# Side-chain requirements of a nanobody designed against a Rhodobacterales beta/gamma crystallin

The starting design was a nanobody (VHH) modelled with its three CDRs and part of its framework against a beta/gamma crystallin from Rhodobacterales. All structures and binding effects described here were predicted by computation, and none was measured in the laboratory. Residues are numbered sequentially along each chain, not by an antibody scheme.

Target sequence: MTPFQCTTFAAILIATPALAQNDVFYVSGAGDDYTIASNANGYVLTSRYPKARFVEAGADSRVVRGVETFYFGKDCDAFHDLFGNGTWGWANGGFGAEFDGFRLMFPRQELPEGPGLDCRW

Starting design: ELQLVESGGGLVQAGGSLTVSCAASGFTLSDYIAGWSRQAPGKERELVAGISRSGRPAMADTVKGRFTISRDNAKNTLYLQMNSLKPEDTAMYYCARLKTRGRVFGISSGYWGQGTQVTVSG

In silico complex, binder last:
């Protein structure tokens, strides 16, 4: 019966689907909504709305606006196009990622099942 | 002791101009990345302009060419000059002191003023 996991395929979810599998938003400590999908490499977190960031780069400093995507990897690594490399893990009551000068936290929430989930802080 | 106090908001006709100010006290403004954010009714707060510690400005594309950020270090004050105002610029405008670490900054970790209302009619 594994063919039917193709319809829930990215989620690999065996959890109770009645918890709104198609409307699940994860809310950061700053109040921003994200959707979360998994793949063979880990998790992909996508912001519901565009975010604006000031990027300090000397004469090339700029404000960048767009939907933000964070990657949480199987080796407890994290990545974002602007913030660069970081680490992620679960902590008492939730999960989050740390980058240089930025912390993304999801209190009292749990990631869906996926690869490499034993990332502890 | 640390304060950011915005002023200069008000009602203005579309196509008009307005300058808002942010007086900082209890710290040296030029030691930080600073900026302006705004929140329109029913919208998320967004960073619209930033200025580096060395004074390099940057504007979001939505206000580029119309808004100018500047800083007067002697007065410890940040400014936002707004020209060619449009009704969609109607929002509460906030001054923010951002963190000094890293290269990428958003408003989620900034120290905030109380805001000043800008309303653009017409």

The interface centred on the target strand running from K51 to V55 and the loop that follows it. In the binder's CDR3, R103 and F105 formed backbone-to-backbone hydrogen bonds with target E56 and F54, respectively, while V104 lay against target R53, V55, L82 and F83. Binder residues I33, L47, A58 and F105 gathered around target F54.

In CDR2, binder R53 formed a salt bridge with target E56, and binder R56 rested on target A59. Framework residues E44 and E46 added salt bridges to target K51 and R65, respectively. Each variant was compared with the baseline, meaning the best design up to that point.

## 1. G102→N

For G102→N in CDR3, the predicted effect on binding was favorable. The glycine had only grazed target D100, whereas the asparagine hydrogen-bonded to the D100 backbone and packed against target G101. A short amide side chain suits the exposed backbone of a loop, which may explain the gain.

Elsewhere, binder S52 gained contact with target F54, and binder R53 added a backbone hydrogen bond to target E56. The framework contacts of E46 with target R65 and of A60 with target V63 were lost. This variant became the baseline.

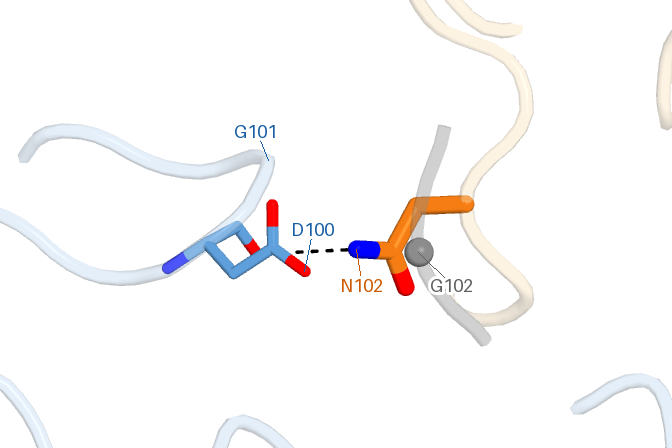
G102→N beside target D100 and G101, with the old residue in gray, the new side chain in orange and target residues in blue. The close-ups each come from a single predicted structure, whose polar contacts are dashed; the description keeps to bonds found in a majority of the models.

## 2. S52→M

Predicted binding after S52→M in CDR2 was far worse than that of the baseline. The serine had fitted against target F54 and E56, but with methionine the complex could not be modelled with confidence. The longer side chain probably lacked room, and serine was kept.

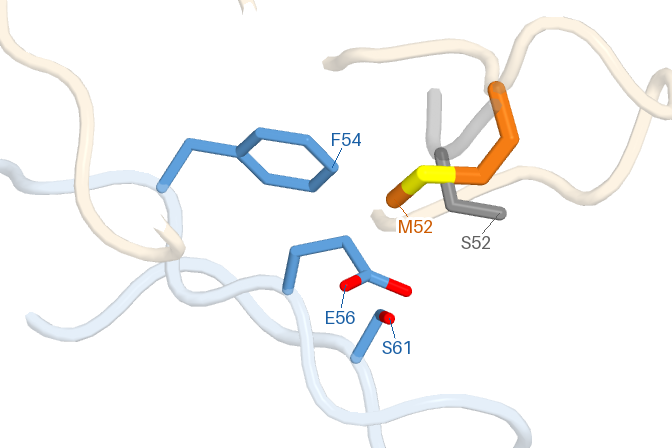
S52→M with target F54, E56 and S61.

## 3. I51→V

Variant I51→V, in CDR2, showed essentially no change in computed affinity. Both isoleucine and valine made only marginal contact with target F54, so shortening the side chain apparently removed little from the interface. The mutation was not carried forward.

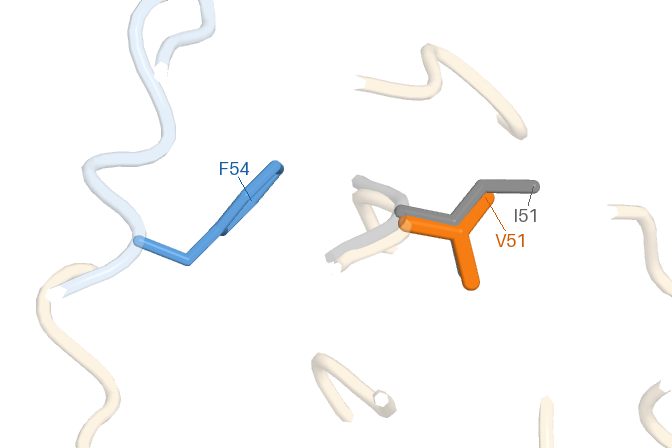
I51→V with target F54.

## 4. A58→T

Relative to the baseline, A58→T in CDR2 was predicted to bind far worse. Alanine had packed against target F54 and R62, and no reliable pose emerged for the variant. Threonine adds a hydroxyl and branches close to the backbone, which a snug site may not accommodate. Alanine remained in place.

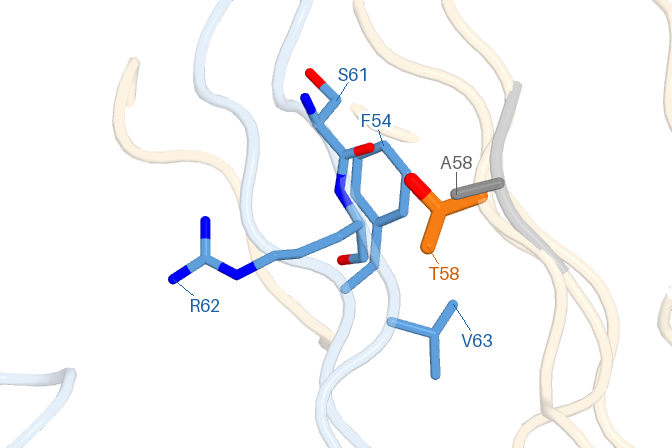
A58→T laid onto the earlier design's pose, with target F54, S61, R62 and V63.

## 5. A58→P

For A58→P, the computed verdict was strongly unfavorable, and alanine was again retained. The binder could not be placed confidently, leaving the fate of its contacts with target F54 and R62 unknown. Proline restricts the backbone and removes its amide hydrogen, but it also shares with threonine extra bulk near the main chain. Crowding could therefore account for both results.

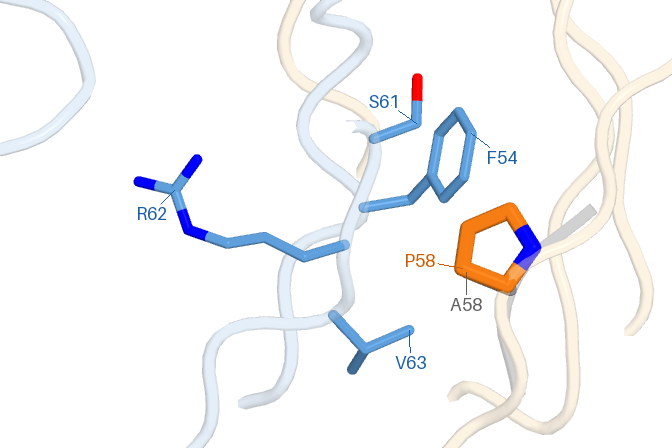
A58→P with target F54, S61, R62 and V63.

## 6. G50→A

After G50→A in CDR2, modelled binding was worse than that of the baseline. Glycine had lightly touched target F54 and V63. The alanine packed on F54, while binder N102 lost its packing against target G101. The added methyl may have shifted the binder's seating, so that a new local contact came at the expense of the overall fit. Glycine was kept.

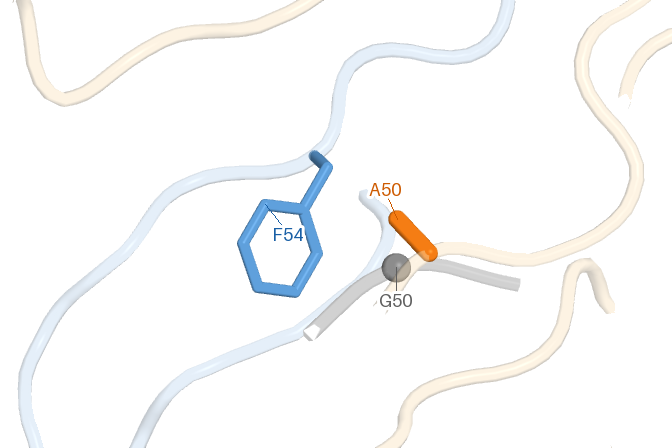
G50→A with target F54.

## 7. G50→Y

Assessed against the target, G50→Y gave a large loss in predicted affinity and was set aside. An aromatic ring can in principle stack on a residue such as target F54, but no dependable complex was obtained. Given the cost of alanine here, tyrosine was probably much too large.

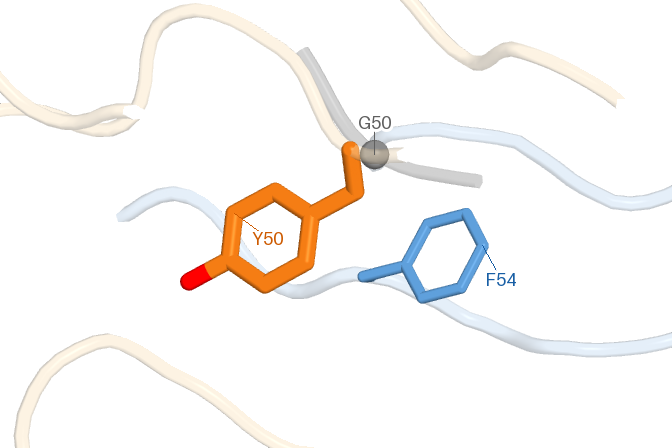
G50→Y beside target F54.

## 8. G50→L

Compared with the baseline, G50→L was expected to bind far more weakly, and its position on the target was uncertain. An aliphatic side chain thus fared much as the aromatic one had. Together, the substitutions at binder position 50 suggested that glycine served by leaving space for target F54, and it stayed in the design.

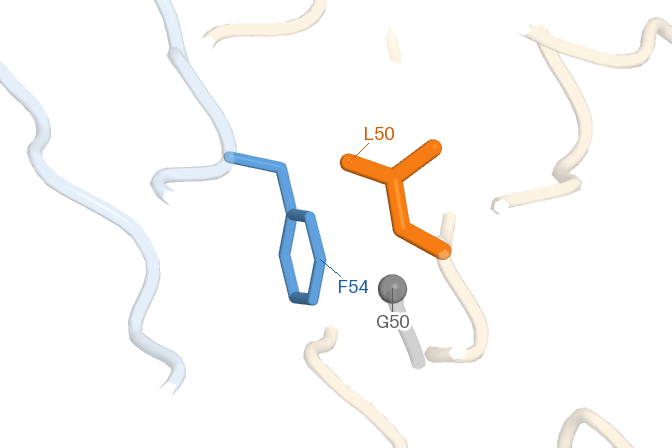
G50→L alongside target F54.

## 9. F105→I

The prediction for F105→I in CDR3 was strongly unfavorable. The phenylalanine had both packed on target F54 and hydrogen-bonded to it through the backbone, whereas the variant yielded no trustworthy pose. Isoleucine is also hydrophobic and has the same backbone groups, so the reach and flat shape of the ring probably mattered. F105 was retained.

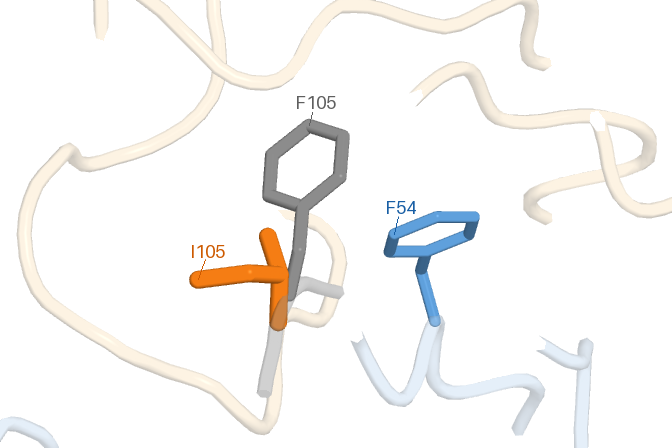
F105→I with target F54.

## 10. I33→F

Computed binding after I33→F in CDR1 fell far below that of the baseline. Isoleucine had lain against target F54 and E56, and the variant's contacts could not be assigned with confidence. The larger, rigid ring may not have fitted among the binder residues already surrounding F54. The baseline kept isoleucine.

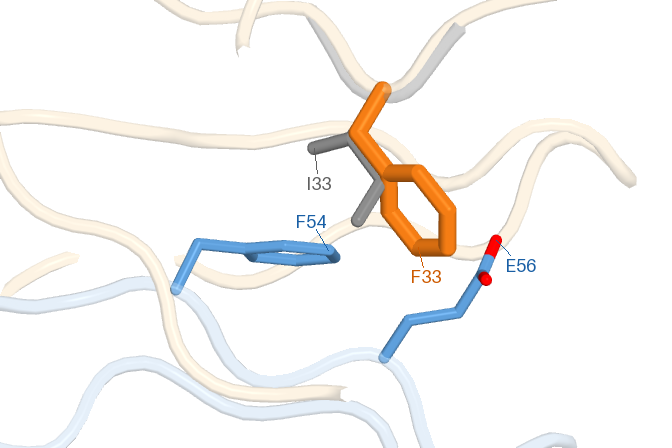
I33→F laid onto the earlier design's pose, with target F54 and E56.

## 11. S54→R

Variant S54→R, in CDR2, left predicted affinity about the same and was not adopted. Although arginine can pair with glutamate, it only brushed target E56, as serine had, and formed no salt bridge. Mere proximity to an opposite charge appeared insufficient.

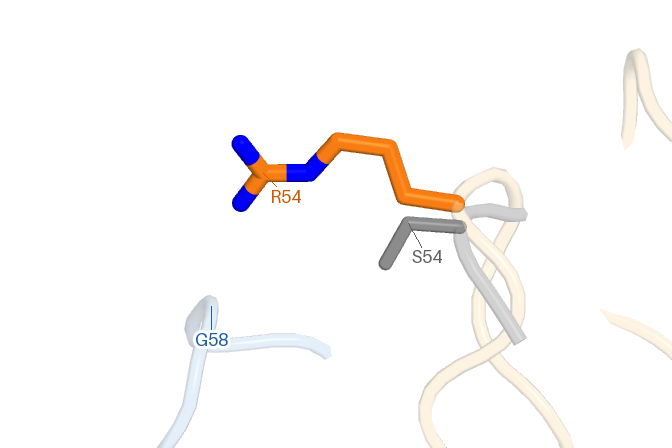
S54→R with target G58.

## 12. T100→R

Relative to the baseline, T100→R in CDR3 was predicted to bind about equally well. Threonine had made glancing contact with target G101, and arginine found no consistent partner. Little seemed to be lost or gained, and threonine was kept.

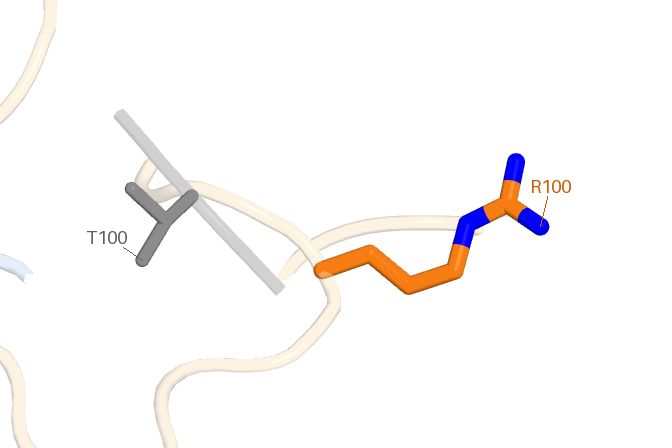
T100→R with the old binder laid onto the new pose and no target residue close enough to be drawn.

## 13. G106→A

For G106→A in CDR3, the computed verdict was neutral. Faint contacts with target A52 and R53 gave way to faint contacts with target R53 and F83. Binder N102, V104 and F105 also lost their packing on target G101, R53 and F54, respectively. The contacts did not explain why these losses carried no evident cost. The baseline was unchanged.

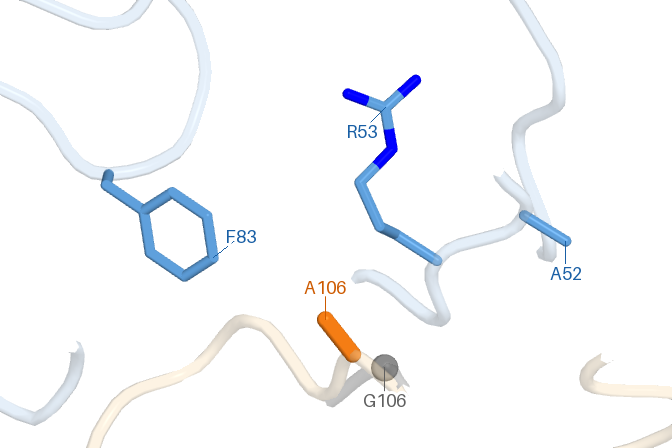
G106→A with target A52, R53 and F83.

## 14. S109→N

Predicted binding after S109→N in CDR3 was better than that of the baseline. Serine had scarcely reached target F102, whereas the longer asparagine packed against it. Binder T100 gained a hydrogen bond to the backbone of target G101, and binder S108 gained one to target R53, although binder N102 no longer packed on G101.

The benefit plausibly came from both the direct contact and a closer seating of the surrounding loop. The mutation joined G102→N in the new baseline.

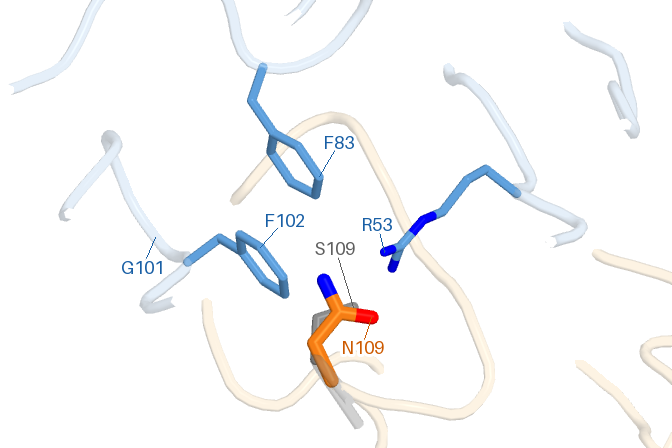
S109→N with target R53, F83, G101 and F102.

## 15. S108→D

Variant S108→D, also in CDR3, gave a gain in computed affinity. Where serine had hydrogen-bonded to target R53, aspartate formed salt bridges with target K51 and R53 and packed against target F102. Alternate side chains of a strand point the same way, so these basic residues were well placed to share a carboxylate.

The aspartate also came close to the like charge of target D32, but the attraction apparently outweighed any repulsion. The mutation was added to the baseline.

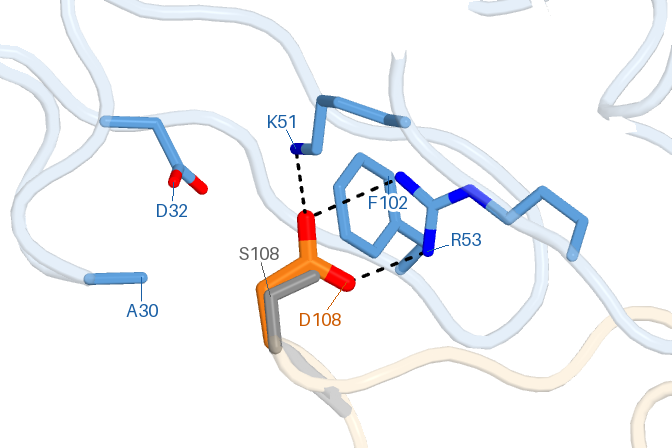
S108→D with target A30, D32, K51, R53 and F102.

## 16. I33→L

Against this baseline, I33→L in CDR1 was expected to bind about the same. Leucine preserved the packing on target F54 and E56. Set beside the phenylalanine result, this suggested that the position tolerated different branching provided the side chain remained aliphatic and similar in size. Isoleucine was retained.

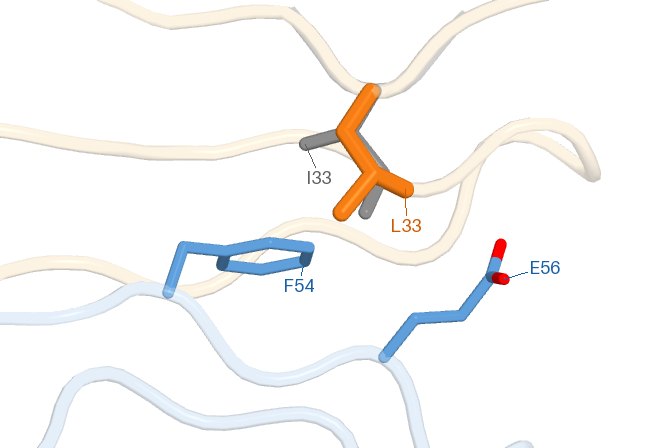
I33→L with target F54 and E56.

## The final design and the target's preferences

The best design was G102→N/S108→D/S109→N. It was predicted to bind far better than the starting design, and its interface was modelled with confidence.

Final design: ELQLVESGGGLVQAGGSLTVSCAASGFTLSDYIAGWSRQAPGKERELVAGISRSGRPAMADTVKGRFTISRDNAKNTLYLQMNSLKPEDTAMYYCARLKTRNRVFGIDNGYWGQGTQVTVSG

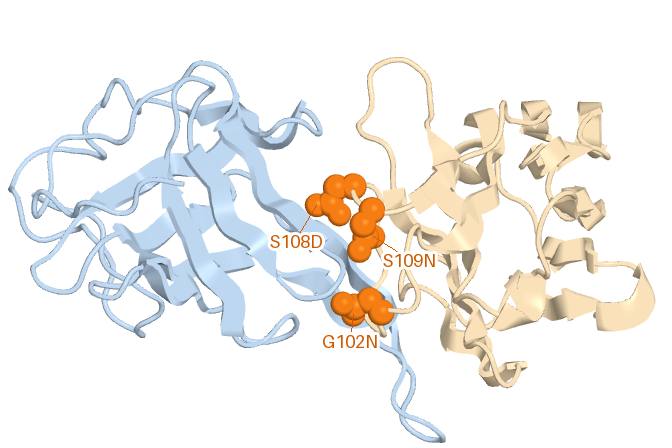
The whole final complex, with the target in pale blue, the binder in pale orange and the side chains of G102→N/S108→D/S109→N as orange spheres.

The predictions favored a close fit around target F54: an aromatic ring at binder position 105, a medium-sized aliphatic residue at 33, glycine at 50, serine at 52 and alanine at 58. They argued against adding bulk at 33, 50, 52 or 58, and against exchanging the ring at 105 for a branched aliphatic chain. The backbone hydrogen bonds of binder R103 and F105, the packing of binder L47 and V104, and the salt bridge from binder R53 to target E56 persisted around this core, although of these residues only F105 was varied.

Beyond the core, the predictions favored short polar side chains in CDR3, each with a partner within reach. These were asparagine at 102 for the backbone of target D100, asparagine at 109 against target F102, and aspartate at 108 facing target K51 and R53. Arginine at the peripheral binder positions 54 and 100, where it found no such partner, offered no predicted advantage.